Client: Which surface of the target does this nanobody cover?

Consultant: It lies across a helix and a neighbouring loop of RidA, an enamine deaminase from Bacilli. The patch mixes hydrophobic and acidic side chains.

Client: Here is the target sequence: MAIYQNSIIVNRPLLLISGQTPQIEESIPDLIEDQLDIVIAKIDAILTENNAEISNIAKMNIYITDREYLYAVRSKLSNYLKDTKPAMTLVVVSSLIDPLFKVEMDAAVSL

And this is the starting nanobody: QVQLQESGGGLVQAGGSLRLSCAASGNIYGMVVMGWYRQAPGKEREFVAAIFWRGSTEYADSVKGRFTISRDNAKNTVYLQMNSLKPEDTAVYYCASLIPGYWGQGTQVTVSS

A model of the two together, with the target as the first chain:
């Protein structure tokens, strides 16, 4: 698979990133592409805050509410991750904590 | 990180117009949601407008219909067109990257009655 690998051994400290929601302030944009941009930007900001690189991402979990979002998710992640191939779980769930959320992601980062 | 450079503030008569600009540079993921906040003397900083990478916008109720936020992604520049200005719009206006929360130095807008 182009954007993930089956397993990664980590023997360094882990930065565990909580689920990042597609909400900014009181706003939840309607378009899946805008929601993805928010979630990815939040993860990128946490990496920067911890002096970590995209290449240090070891695991990502992605939760979407409709399989029609699969192309958008894969496209945005391919662009973000470049040559980085984390372990990955991508699932369709019945809902997220706010019914307007279309996507949420968490991650583990090898420091 | 993102660096923000603001311009376009000044003195204008009530009913007039100004256009603020904000040039952004650095990490593109810090430019996904850009916006403007303002702070009048002795008051808390308040939200004015935000714009998403794809062009969706949000406005504070106090400026709807009078202010327009826009962006040029080729130039990494965000604009705030302010029309029908009122004395209560007098404030320092700050350009912002809402994720991860960076602010510019601010530009003064003064609206005389």
């Amino acid at each position: 698979m182009a954007i993930y690998q089956n397993s990664i051994i980590v023997n360094r400290p882990l930065l565990l990133i909580s689920g990042q929601t597609p909400q900014i302030e009181e706003s939840i944009p309607d378009l899946i592409e805008d929601q993805l941009d928010i979630v990815i930007a939040k993860i990128d900001a946490i990496l920067t805050e911890n002096n970590a690189e995209i290449s240090n991402i070891a695991k990502m979990n992605i939760y979407i509410t409709d399989r029609e979002y699969l192309y958008a998710v894969r496209s945005k992640l391919s662009n973000y991750l470049k040559d980085t191939k984390p372990a990955m779980t991508l699932v369709v769930v019945s809902s997220l904590i706010d019914p307007l959320f279309k996507v949420e992601m968490d991650a583990a980062v090898s420091l | 990180q993102v660096q923000l450079q603001e311009s376009g503030g000044g003195l204008v008569q009530a009913g007039g117009s100004l256009r603020l600009s904000c040039a952004a540079s650095g990490n593109i993921y810090g430019m996904v949601v850009m916006g403007w906040y303002r702070q009048a003397p002795g008051k808390e900083r308040e939200f004015v407008a935000a714009i998403f990478w794809r062009g969706s916008t949000e406005y504070a109720d106090s400026v709807k219909g009078r202010f327009t936020i826009s962006r040029d992604n080729a130039k990494n520049t965000v604009y705030l067109q302010m029309n029908s200005l009122k004395p209560e719009d007098t404030a320092v206006y700050y350009c912002a990257s809402l994720i991860p929360g960076y602010w510019g130095q601010g530009t003064q807008v003064t609206v005389s009655s």

Consultant: Numbering runs sequentially along each chain, without an antibody scheme. All structures and outcomes here are computed from a prediction of the interface, not measured. Each variant is built on and compared with the incumbent, the best design so far.

Client: What does P100T do? The binder's Pro100, in CDR3, rests on the target's Ala45.

Consultant: It is predicted to improve binding, so this variant becomes the incumbent. Thr100 has no lasting target contact, but binder Tyr29 gains target Ala41, and binder Val33 gains target Ile24 and Ile38, while Glu58 and Ile99 of the binder each lose some packing. Removing the rigid proline may let the loops settle differently.

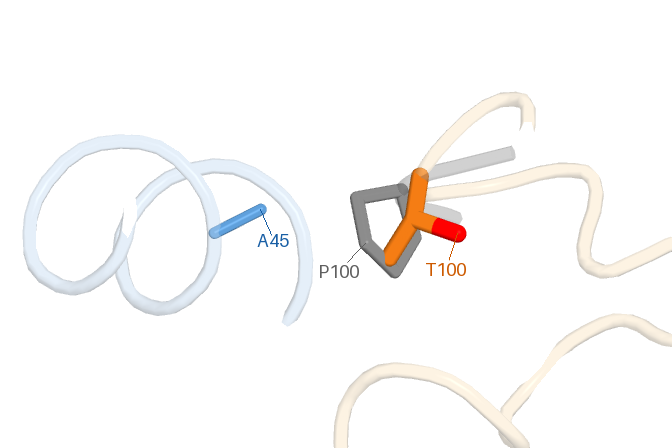
P100T beside target Ala45, with the old side chain gray, the new one orange and target residues blue. Only one of the repeated predictions is pictured each time, with dashes for its possible hydrogen bonds; some don't hold up in repeat predictions, and the text doesn't count them.

Client: What about F52W+S56E in CDR2? Phe52 lies against the target's Ile24, Pro29 and Asp34, and Ser56 hydrogen-bonds to Asp34.

Consultant: Computed binding goes down sharply. Trp52 shifts onto target Ser27, Pro29 and Ile38, while Glu56 loses the hydrogen bond and puts a negative charge near Asp34. Repulsion is a plausible cause, though the bulkier ring may contribute.

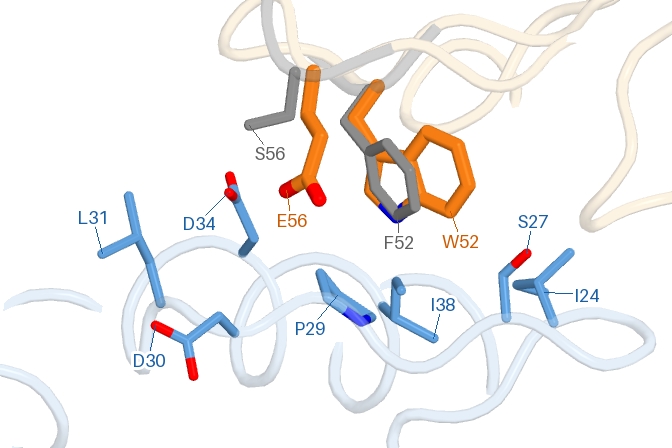
F52W+S56E with target Ser27, Pro29, Asp34 and Ile38.

Client: And Y29H+V32T in CDR1? Tyr29 covers the target's Ile40, Ala41, Asp44 and Tyr80, while Val32 touches Asp37 and Ala41.

Consultant: The pair is computed to be unfavorable. His29 no longer reaches target Ile40, and Thr32 keeps valine's contacts and adds Ile38. Both replacements bring polar atoms against partly hydrophobic surface, which may be costly, but their effects cannot be separated.

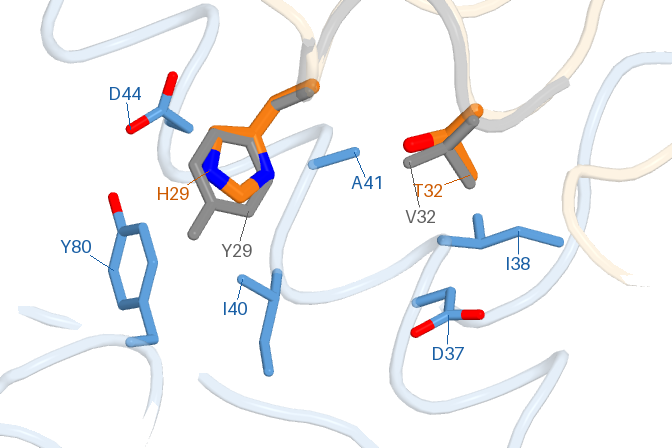
Y29H+V32T with target Asp37, Ile40, Ala41, Asp44 and Tyr80.

Client: How does Y29Q+I99Q fare? Tyr29 has those same partners, and Ile99 in CDR3 sits on the target's Ile38, Ala41 and Lys42.

Consultant: It is predicted to impair binding severely. The nanobody cannot be placed reliably, so there are no new contacts to interpret. Making two largely hydrophobic contact residues polar at once may remove too much of its hold on the helix.

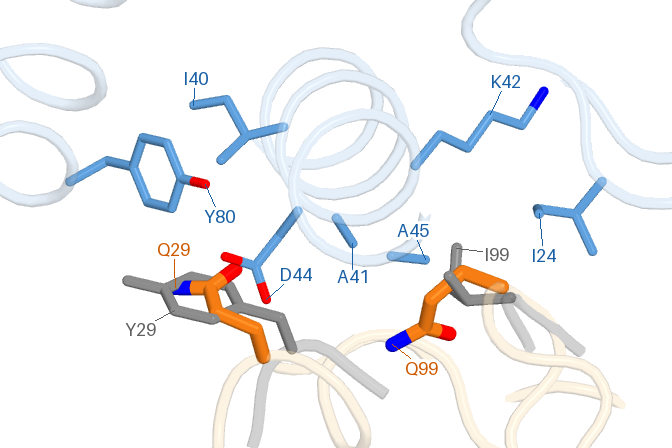
Y29Q+I99Q with target Ile40, Ala41, Lys42, Asp44 and Tyr80.

Client: Take R54F+E58S, in CDR2. Arg54 lies along the target's Glu33 and Asp34, forms a salt bridge with Asp34 and sits near the like-charged Lys76. Glu58 hydrogen-bonds to target Ser27.

Consultant: There is a large drop in computed binding. Phe54 contacts Glu33, Asp34 and Lys76, with a backbone hydrogen bond to Asp34, and Ser58 still bonds to Ser27. Binder Val32 loses target Ala41. A nonpolar ring probably suits this charged patch poorly, although it is not the only change.

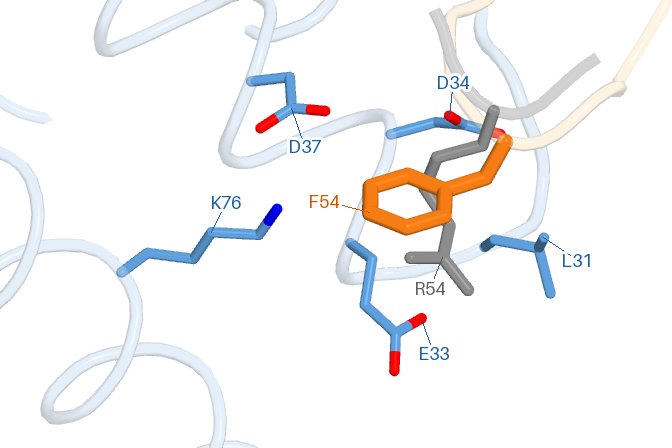
R54F with target Glu33, Asp34 and Lys76.

Client: What happens with F52Y+S56G? Phe52 still touches the target's Ile24, Pro29 and Asp34, and Ser56 still bonds to Asp34.

Consultant: Computed binding goes up, and both replacements join the incumbent. Tyr52 rests on target Pro29, Asp34 and Ile38, and binder Ile99 picks up Ile24. Gly56 makes no persistent contact, and the bond from binder Glu58 to Ser27 disappears. Tyrosine may fit this partly polar site better, or glycine may ease the loop's turn.

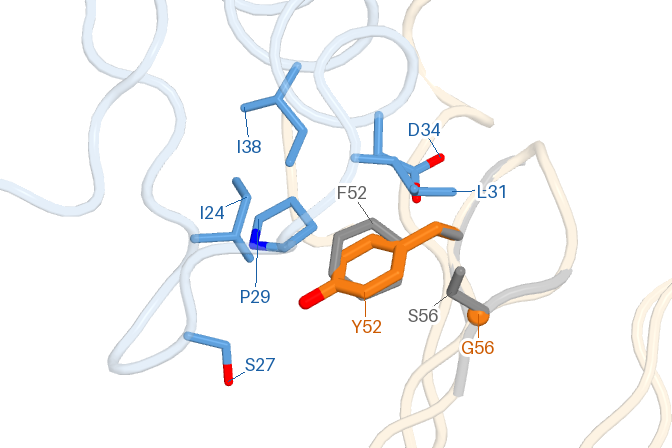
F52Y+S56G with target Ile24, Pro29, Asp34 and Ile38.

Client: And R54S+G101K? Arg54 lies against the target's Glu33 and Asp34, close to Lys76. Gly101, in CDR3, has no regular partner.

Consultant: This is computed to be favorable, and the incumbent takes both. Ser54 hydrogen-bonds to Asp34, while Lys101 makes no lasting contact. Binder Val32 loses target Ile38, and binder Ile99 loses Ile24. Serine may help by engaging Asp34 without a positive charge near Lys76, but a longer-range effect of Lys101 is also possible.

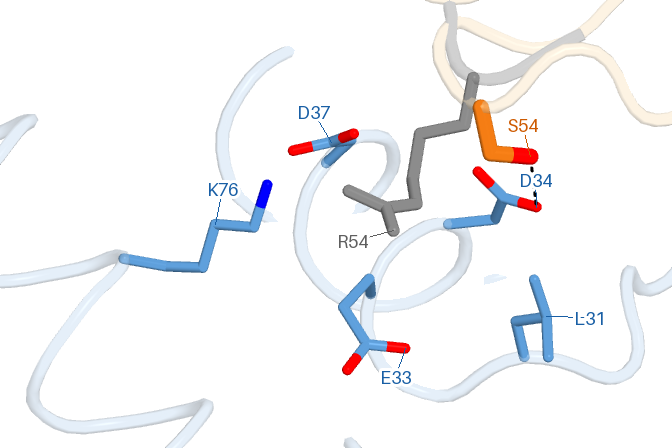
R54S with target Glu33, Asp34 and Lys76.

Client: What about S54R+L98I? Ser54 has that bond to the target's Asp34, and Leu98 in CDR3 leans on its Ile24 and Glu25.

Consultant: The combination is predicted to impair binding. Arg54 forms salt bridges with target Asp34 and Asp37 but again approaches Lys76, and Ile98 only grazes leucine's partners. Binder Tyr37 gains a hydrogen bond to Glu25, and Ile99 regains Ile24. Repulsion or looser packing at position 98 may outweigh these gains.

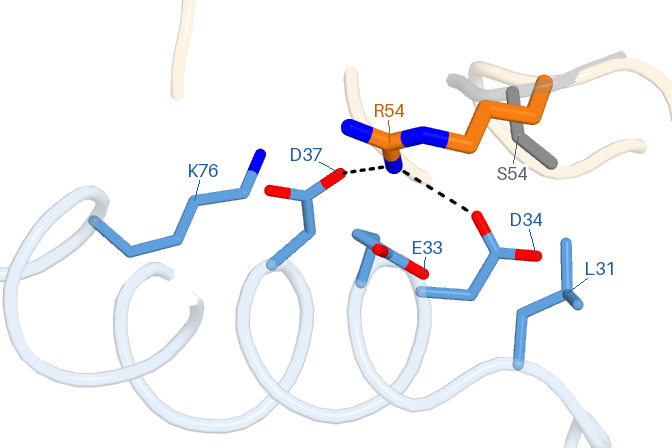
S54R with target Glu33, Asp34, Asp37 and Lys76.

Client: How about I99Y alone? Ile99 sits on the target's Ile38, Ala41 and Lys42.

Consultant: Computed binding falls steeply. Tyr99 keeps Ala41 and Lys42 but trades Ile38 for Ile24, and binder Tyr37 bonds to target Glu25. Since this is a single replacement, it points to position 99 itself: a broad ring probably cannot fit against Ile38 as isoleucine does.

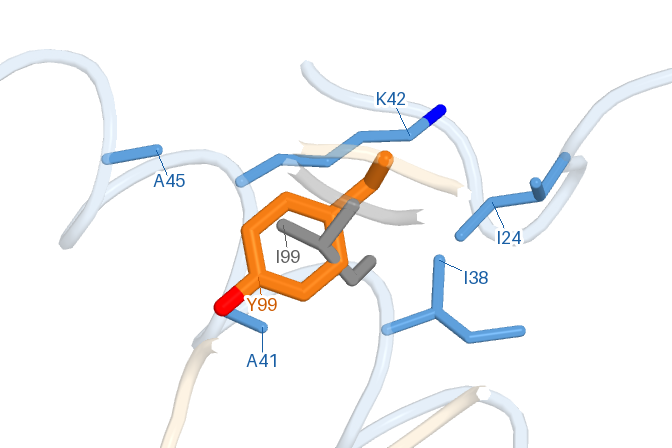
I99Y with target Ile24, Ile38, Ala41 and Lys42.

Client: What does Y52Q+E58Q do? Tyr52 covers the target's Pro29, Asp34 and Ile38, while Glu58 just brushes Ser27.

Consultant: It is computed to be unfavorable. Gln52 keeps Pro29 and Asp34 but loses Ile38, which binder Val32 now touches. Gln58 hydrogen-bonds to Ser27, and binder Tyr37 to target Glu25. The added bonds may not make up for the ring's broad packing surface.

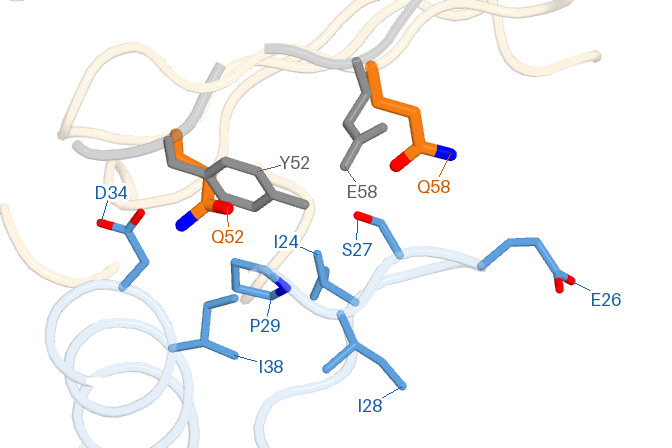
Y52Q+E58Q with target Ser27, Pro29, Asp34 and Ile38.

Client: And Y29R+L98M? Tyr29 lies on the target's Ile40, Ala41, Asp44 and Tyr80, and Leu98 on Ile24 and Glu25.

Consultant: Computed binding goes down. Arg29 loses Ile40 and forms no salt bridge with Asp44, while Met98 keeps both of leucine's partners. Binder Tyr37 again bonds to target Glu25. An unpaired charge at position 29 could be the cost, though methionine may share the blame.

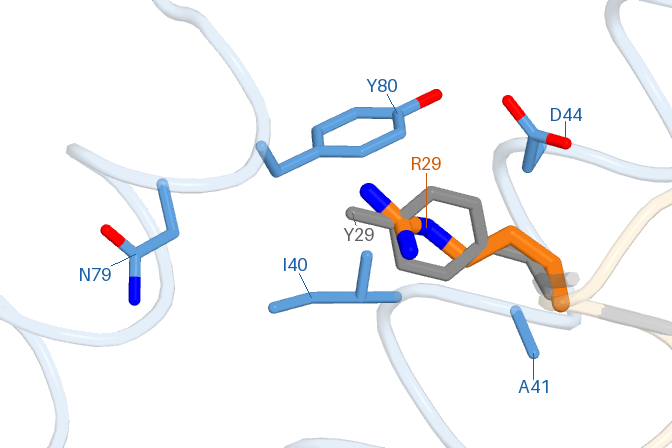
Y29R with target Ile40, Ala41, Asp44 and Tyr80.

Client: Consider V32T+Y52V. Val32 touches the target's Asp37 and Ala41, and Tyr52 its Pro29, Asp34 and Ile38.

Consultant: That is predicted to impair binding greatly. Thr32 keeps valine's contacts, but Val52 reaches only Asp34. Binder Ile99 also loses target Ile38, though binder Tyr37 bonds to Glu25. Valine is probably too short to span the loop and helix, although threonine's share is unknown.

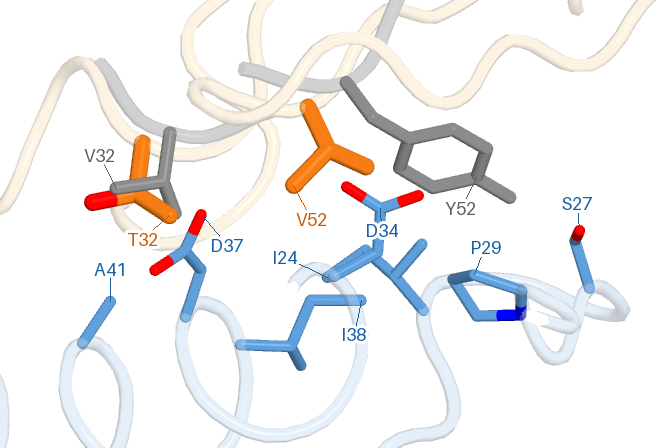
V32T+Y52V with target Pro29, Asp34, Asp37, Ile38 and Ala41.

Client: What of Y29L+E58D? Tyr29 contacts the target's Ile40, Ala41, Asp44 and Tyr80, and Glu58 hardly meets Ser27.

Consultant: The result is a decline in computed binding. Leu29 keeps all but Ile40, and Asp58 hydrogen-bonds to Ser27. Leucine may cover the site less fully while offering Asp44 no polar partner, but the two replacements are not resolved.

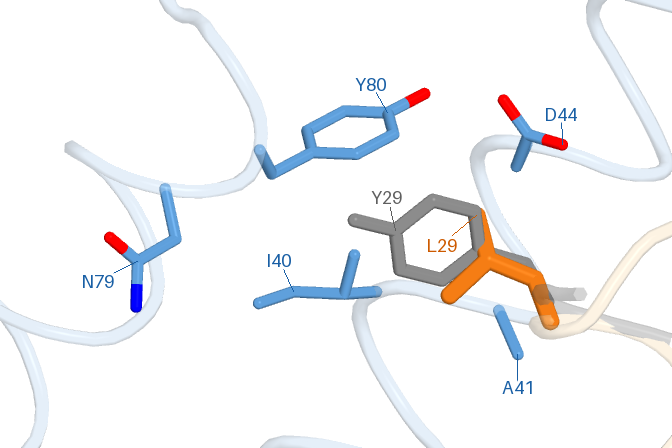
Y29L with target Ile40, Ala41, Asp44 and Tyr80.

Client: And Y29K by itself, replacing the ring that sits on those four target residues?

Consultant: It is computed to be strongly unfavorable. Lys29 scarcely reaches target Asp44 and loses the rest. Binder Asn27 also loses its hydrogen bond to Asp44, while binder Tyr37 gains one to Glu25. The flexible lysine seems to loosen CDR1 despite the opposite charge nearby.

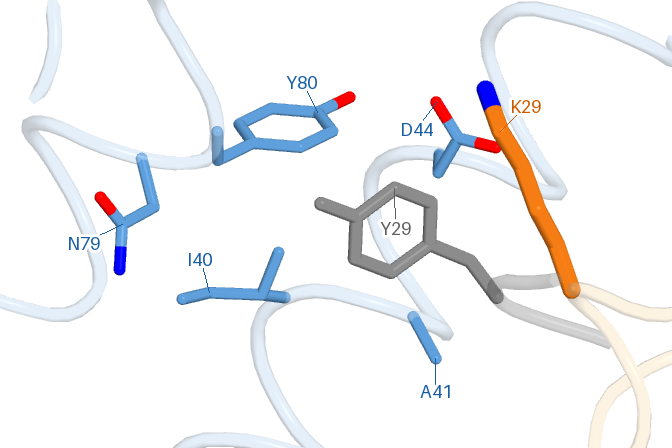
Y29K with target Ile40, Ala41, Asp44 and Tyr80.

Client: What about Y29N, again replacing the tyrosine on the target's Ile40, Ala41, Asp44 and Tyr80?

Consultant: Computed binding is essentially unchanged, and the incumbent keeps tyrosine. Asn29 touches only Ala41 and Asp44, but it hydrogen-bonds to Asp44. That bond may offset the lost packing, so losing Ile40 need not be costly in itself.

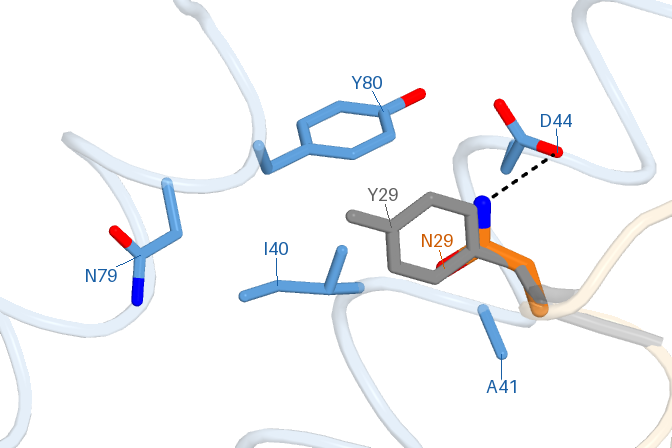
Y29N with target Ile40, Ala41, Asp44 and Tyr80.

Client: How does I99P fare? Ile99 still rests on the target's Ile38, Ala41 and Lys42.

Consultant: Proline is predicted to impair binding. Like tyrosine here, it trades Ile38 for Ile24. Binder Tyr29 loses target Ala41, while binder Lys101 gains a salt bridge with Glu25. The lost Ile38 contact is a likely cause, perhaps along with a stiffer backbone.

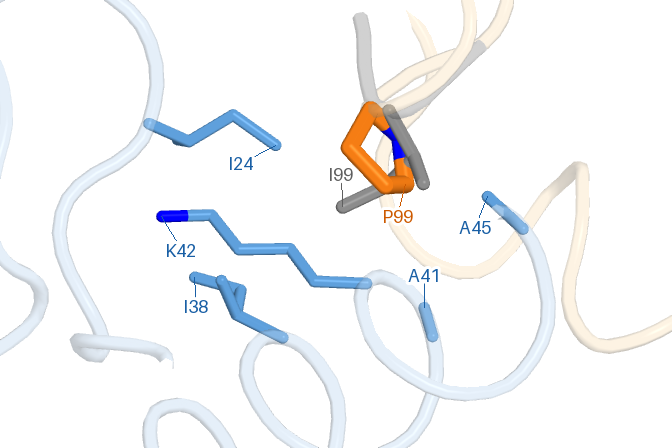
I99P with target Ile24, Ile38, Ala41 and Lys42.

Client: Which design is best overall?

Consultant: The incumbent, carrying F52Y+R54S+S56G+P100T+G101K. Its predicted binding is far better than the starting design's, and its interface is modelled with confidence.

Its sequence is: QVQLQESGGGLVQAGGSLRLSCAASGNIYGMVVMGWYRQAPGKEREFVAAIYWSGGTEYADSVKGRFTISRDNAKNTVYLQMNSLKPEDTAVYYCASLITKYWGQGTQVTVSS

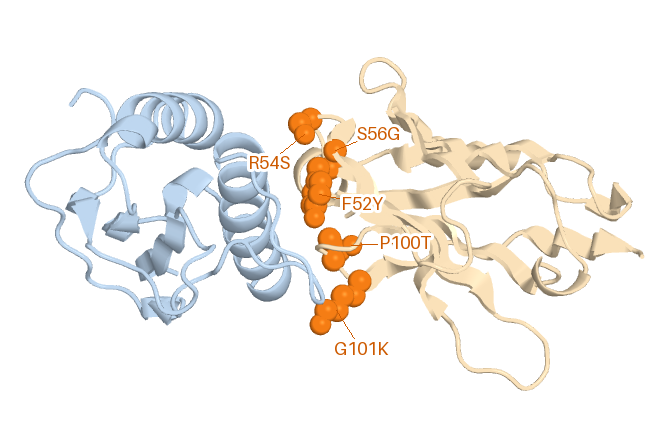
The whole final complex, with the target pale blue, the binder pale orange and side chains that differ from the start as orange spheres.

Client: So what does this target want from a binder?

Consultant: The predictions favor close packing around the target's Ile38 and Ala41, flanked by hydrogen bonds to its Asp34 and Asp44. On the binder, that means isoleucine at 99, supported by Val32 and Val33, with Leu98 against the target's loop. Position 29 suits tyrosine, or asparagine bonding to Asp44, which binder Asn27 also engages.

In CDR2 they favor tyrosine at 52, a small hydrogen-bond donor at 54 and glycine at 56, though each comes paired with another replacement. In CDR3, threonine is preferred to proline at 100.

The clearest things to avoid are lysine at 29 and tyrosine or proline at 99. Paired replacements also caution against losing the ring at 52, bulk at 54 and an acid at 56. Extra salt bridges and hydrogen bonds around the edge do not reliably raise predicted binding when the central packing suffers.